The target was the bacterial addiction module toxin RelE: MEQKRKLLYWEGSSKKDFKKFPIDVQKDMGVALFVVQLGRTPDSAKPWKGLGSGVYELVEDHRGDTFRAVYTVKVGDAVHVLHAFQKKSKSGIATPQPGVELIEKWLKAVLARHGASGRK

The starting binder was a nanobody, numbered sequentially along its chain: EVQVVESGGGLVQPGGSLRLSCAASGFSDEDSGYTVAWYRQAPGNQHERVAIIYVRGATNYPDSVKGRFTISRDNAKNTGYLQMNSLKSEDTAVYYCARFDFDVDTLPVKLYWGQGTQVTVSS

This is the structural model for those sequences.
Amino acid sequence: MEQKRKLLYWEGSSKKDFKKFPIDVQKDMGVALFVVQLGRTPDSAKPWKGLGSGVYELVEDHRGDTFRAVYTVKVGDAVHVLHAFQKKSKSGIATPQPGVELIEKWLKAVLARHGASGRK
Amino acid sequence: EVQVVESGGGLVQPGGSLRLSCAASGFSDEDSGYTVAWYRQAPGNQHERVAIIYVRGATNYPDSVKGRFTISRDNAKNTGYLQMNSLKSEDTAVYYCARFDFDVDTLPVKLYWGQGTQVTVSS
């Protein structure tokens, strides 16, 4: 019935950081990640700009805070969660260069492990 | 220990309405909220999700039922609902309630289905 699920992998500290989210956020993102494992794009997903196709962020708002999980489906038959983080309310404008660098780091690591070369 | 039971299906004429119910029990996270989805399957077809309501209340529907179906839930009773209006012959299917049981340490999330309830739309 639902036999064609992609495997899901957590990169770096992404699982630990995800577990710090409010439980209701974790549950909603968990369902979204299940949808990704079935090969579909979940309702809360947006493309993550600047890293090519196949990189997305899940966005969940909760009590004025915004929670995000960045994942990729670029590599193999798998889902890789690259980074999970929270933004503060109101001026919860996207953070920051360190989070972007971490996403890039883990995407490169994932690509290197699978032998897929994004080099052009 | 975990149980999901659908009810409320039946025979209805085109343009008619039905309300499906999804009673769930035995879940460890009942008090903290839960996600419910409704899927349907007609003979020869794959399962199609027709509604979802997330823990925090957001909903989504495919275009084929948008505006006609409404998902809701009563968290205190651990019960989900699907209100189906303006039914068409294409809506004929077995309808399944899906209840998600989340644990971040066990992936993928665990999905529980009931045995389904038949909806037949026929003139």

All structures and binding effects described here were predicted by computer, not measured in experiments.

The first variant carried Y54R in CDR2, where the tyrosine lay against target D28 and V31 and hydrogen-bonded to D43. With this mutation, affinity was predicted to stay put, and the starting sequence remained the working design. The arginine gave up V31 and D43 but formed salt bridges with target D28 and E60, so the new charge pairing probably offset what was lost.

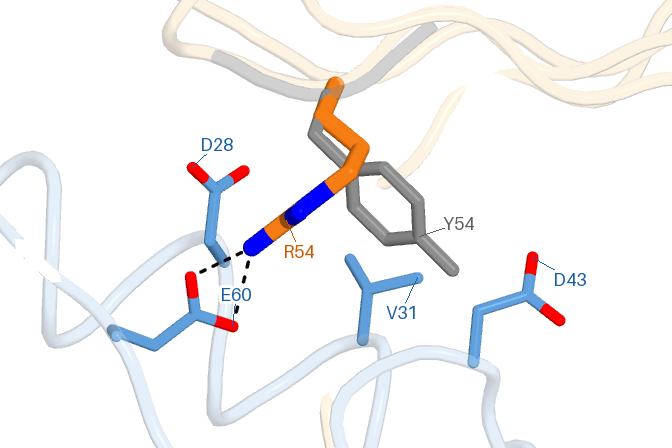
Y54R, with the old side chain in gray, the new one in orange, and target D28, V31, D43 and E60 in blue. Here and below, any dashes link polar atoms that lie close in one sampled model; some don't hold up in repeat predictions, and the text doesn't count them.

In CDR3, D105S replaced an aspartate that formed salt bridges with target K15 and K19. The mutation was expected to leave affinity intact and was not kept. The serine found no lasting partner, and binder F102 and V104 lost touch with target F18. The bridges may have contributed little, as is common when water competes for charged groups.

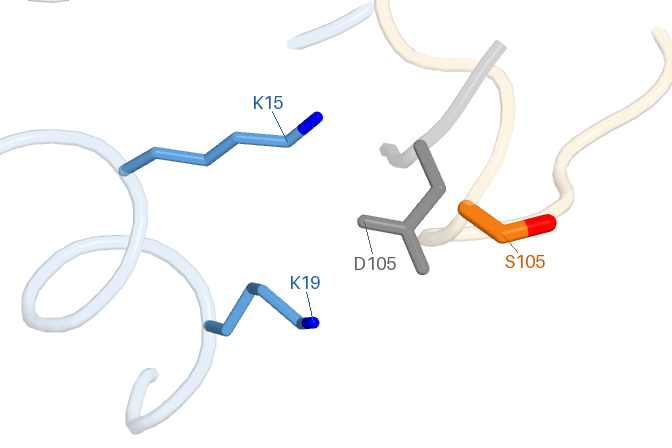
D105S, shown with target K15 and K19.

V55N changed a CDR2 valine that rested against target D24, K27 and D28. The binder bearing it performed like the working design in the predictions and was set aside. The asparagine kept the K27 contact and a backbone hydrogen bond to D28, and added a hydrogen bond to D24. Neighboring binder R56 both gained and lost contacts, suggesting an even trade.

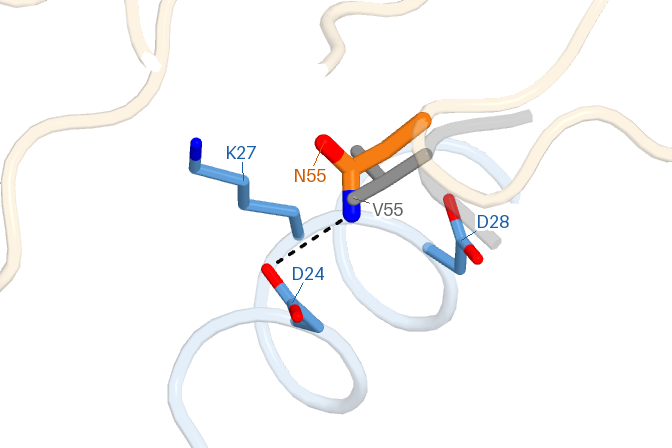
V55N, shown with target D24, K27 and D28.

F102I removed a CDR3 ring nestled among target F18, Q26, K27 and G30. After this change, predicted affinity held steady, and the phenylalanine stayed. The isoleucine touched target K27 and V31, while binder V104 lost target F18 and K19. A smaller hydrophobic side chain apparently sufficed here.

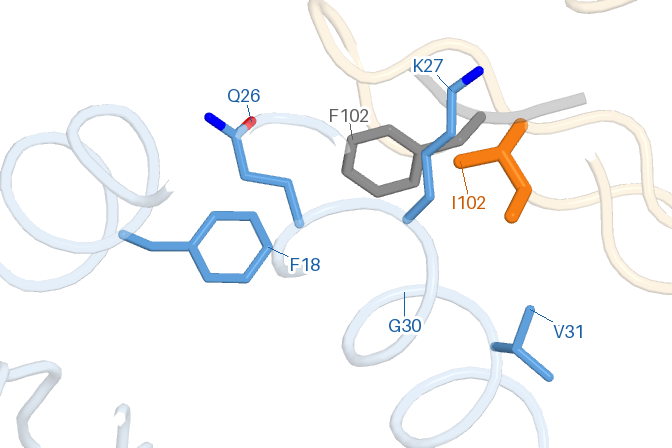
F102I, shown with target F18, Q26, K27, G30 and V31.

L111H altered a CDR3 leucine that only grazed target F34. It was expected to leave affinity unchanged and was not adopted. The histidine sat more fully against F34, but the cost of partly burying a polar ring may have canceled any benefit.

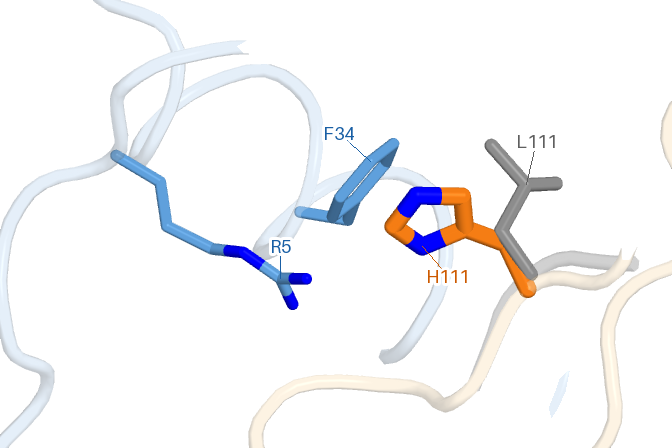
L111H, shown with target R5 and F34.

I52W enlarged a CDR2 residue in marginal contact with target V31 and D43. This variant was predicted to underperform the working design and was dropped. The tryptophan reached target V31 and V35, but binder R56 lost its packing with target H62, as did binder V109 with target F34. The bulky ring probably nudged other parts of the interface apart.

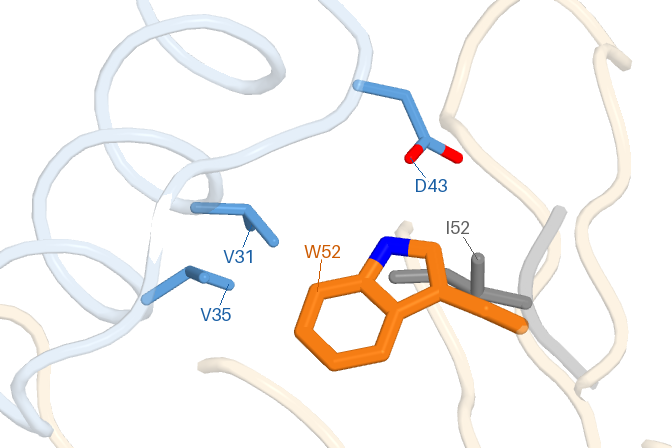
I52W, shown with target V31, V35 and D43.

In CDR1, D29W replaced an aspartate that brushed target K27. With tryptophan there, computed affinity stayed about level, and the working design stood. The ring made no persistent contact with the target, which likely left its hydrophobic surface unused.

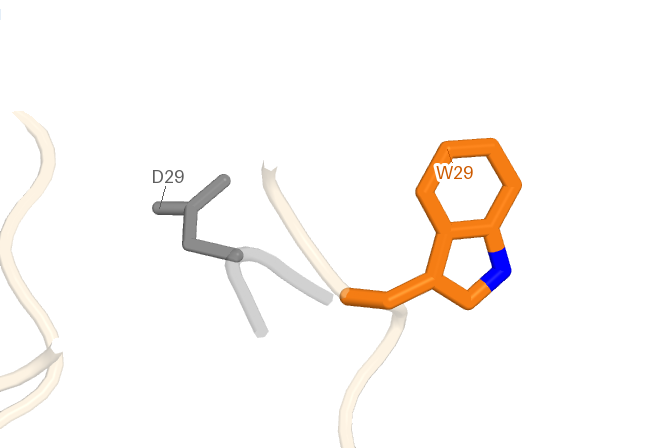
D29W, with the old binder overlaid on the new pose and no target residue near enough to draw.

D105E lengthened the acidic CDR3 side chain that paired with target K15 and K19. The mutation was expected to preserve affinity and was not retained. The glutamate bridged only to K19, and binder F102 lost target F18. Together with D105S, this suggested that position 105 needed neither a precise reach nor a charge.

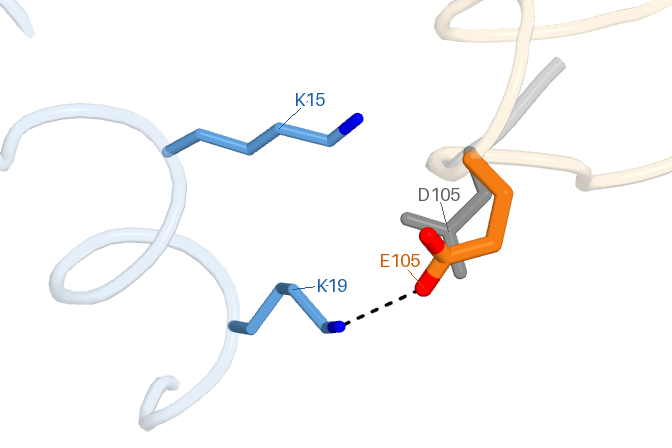
D105E, shown with target K15 and K19.

D29Q put a neutral amide in place of the CDR1 aspartate at the fringe of target K27. The binder bearing it outperformed the working design in the predictions and took its place. The glutamine had no stable partner on the target. Elsewhere, binder S32 gained a hydrogen bond to target D24 and binder V109 reached target V31, while binder L107 left target W10. The benefit may have been indirect, and charge removal alone did not explain it, since D29W had also removed the charge.

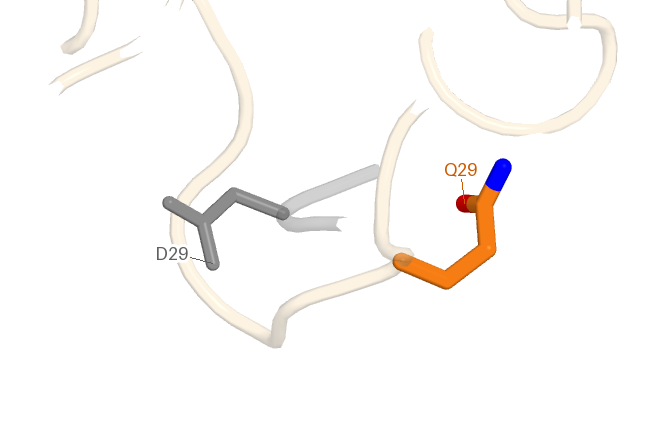
D29Q, with the old binder overlaid on the new pose and no target residue near enough to draw.

S32R+R56T+L107M changed all three CDRs. Binder S32 hydrogen-bonded to target D24 and K27, and binder L107 skimmed target R5 and Q37. Binder R56 formed salt bridges with target D28 and E60, bonded to the D61 backbone, and lay against D24, V25 and H62. With these mutations, predicted affinity fell, and none was kept. Binder R32 was disengaged and T56 held only target D28, although the methionine met target W10 and F18. Losing arginine from an acidic patch was a plausible cause, but this variant did not isolate it.

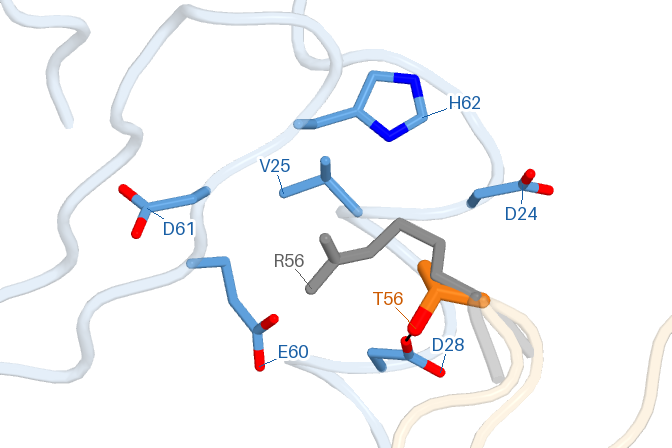
R56T, shown with target D24, V25, D28, E60, D61 and H62.

Y54N shortened the CDR2 residue whose ring contacted target D28 and V31 and whose hydroxyl group could bond to D43. The mutation was expected to lower affinity, so the tyrosine stayed. The asparagine touched and hydrogen-bonded to D28 alone, and binder R56 lost its backbone hydrogen bond to that residue. Unlike arginine, asparagine offered no salt bridges, which may have left the loss of V31 and D43 uncompensated.

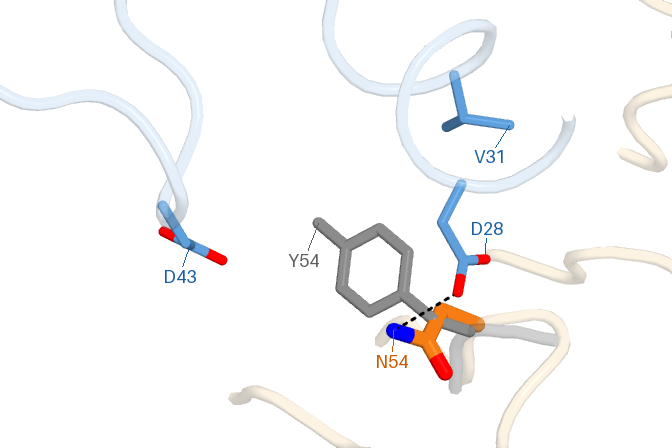
Y54N, shown with target D28, V31 and D43.

V36I+R56T+F102Y altered a CDR1 valine with no regular target contact, the arginine bridging target D28 and E60, and the ring then lying against target F18, I23, Q26 and K27. This variant was predicted to trail the working design and was discarded. Binder I36 remained out of contact, and the threonine again held only D28. The tyrosine gained a hydrogen bond to target Q26 but lost F18. R56T was again a suspect, though its companions could have contributed.

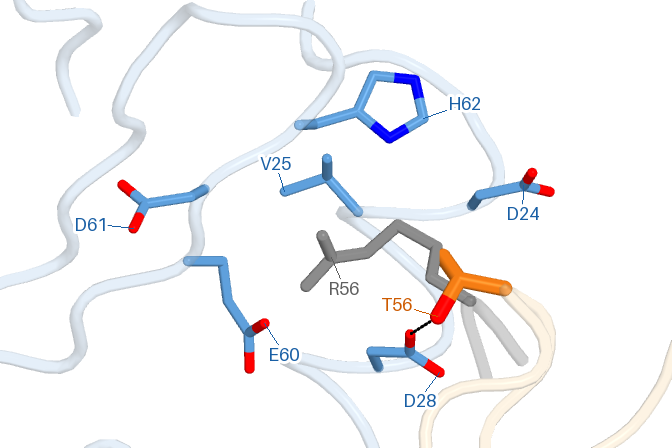
R56T, shown with target D24, V25, D28, E60, D61 and H62.

R56N+F102V+V109F replaced the same arginine and phenylalanine, plus a CDR3 valine that touched target G30, V31 and F34 and made a backbone hydrogen bond to R5. With this combination, modelled affinity decreased, and the working design was unchanged. The asparagine hydrogen-bonded to target D28 and E60 but could not form salt bridges. Binder V102 reached only target K27 and G30, and binder F109 gained no partner despite its size. Every variant lacking R56 had fared worse, suggesting that its charge and length mattered, although it was never changed alone.

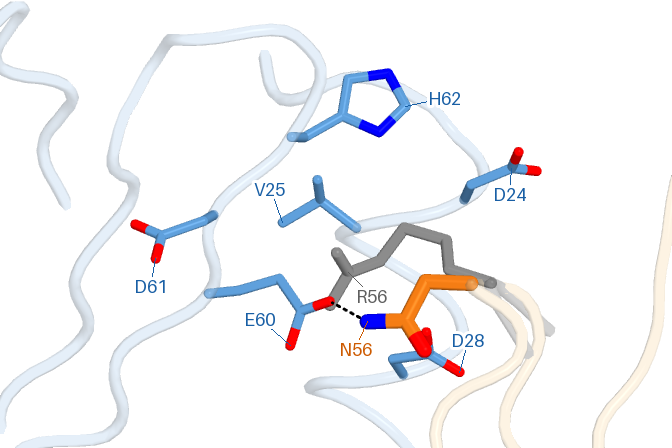
R56N, shown with target D24, V25, D28, E60, D61 and H62.

L107M+P108E+K110T reworked CDR3. The leucine lightly touched target R5 and Q37, the proline sat against target G30 and L33, and the lysine had no consistent partner. Together, the mutations were expected to raise affinity, and all three entered the working design. The methionine settled among target W10, K15, F18 and K19, while binder E108 and T110 made no lasting contacts. Elsewhere, binder D31 gained a salt bridge to target K27, and binder Y54 shifted its packing from target V31 to D43. Flexible methionine suits a surface of aromatic rings and lysine stems, but the other mutations may have helped by reshaping the loop.

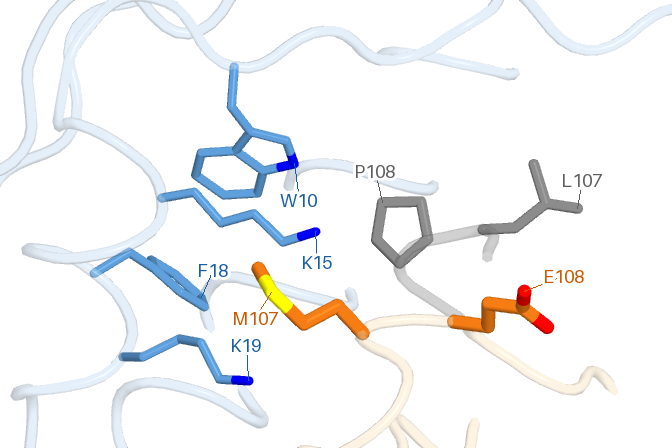
L107M and P108E, shown with target W10, K15, F18 and K19 and the old binder overlaid on the new pose.

Y54N was then made in this background, where the tyrosine contacted target D28 and D43 and hydrogen-bonded to the latter. The binder bearing it was predicted to outperform the working design and replaced it. As before, the asparagine hydrogen-bonded to target D28 and binder V55 closed against that residue, but this time binder R56 kept its backbone bond. With the target V31 contact already gone, removing the ring probably cost less. A mutation's value thus depended on the sequence around it.

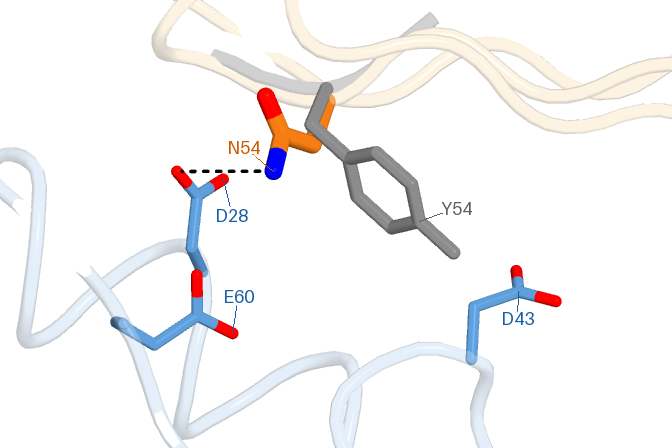
Y54N, shown with target D28, D43 and E60.

The best design carried D29Q+Y54N+L107M+P108E+K110T. It was predicted to bind far better than the starting nanobody, with moderate confidence in the modelled interface.

Its sequence was: EVQVVESGGGLVQPGGSLRLSCAASGFSQEDSGYTVAWYRQAPGNQHERVAIINVRGATNYPDSVKGRFTISRDNAKNTGYLQMNSLKSEDTAVYYCARFDFDVDTMEVTLYWGQGTQVTVSS

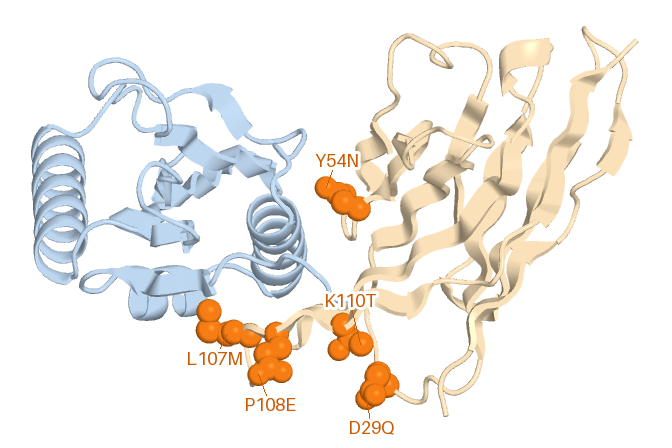
The final complex, with the target in pale blue, the binder in pale orange and the mutated side chains as orange spheres.

Overall, the predictions favored a CDR2 that complemented the target's acidic patch. That meant a long, positive residue at binder position 56 to pair with target D28 and E60, a backbone hydrogen bond from position 55 and, once CDR3 had changed, a small amide at 54. In CDR3 they favored hydrophobic side chains: phenylalanine or isoleucine at 102 beside target K27, and methionine at 107 against target W10 and F18, accompanied by binder E108 and T110. Binder F100, V109 and L111 covered target F34, and framework R49 paired with target D43, although F100 and R49 were never varied. Glutamine was preferred at binder position 29, for reasons the contacts left unclear.

The predictions argued against tryptophan at binder position 52 and against combinations that removed R56, and were indifferent to the changes tried at 105 and 111. New contacts alone did not ensure a predicted gain, since they often came at the expense of existing ones.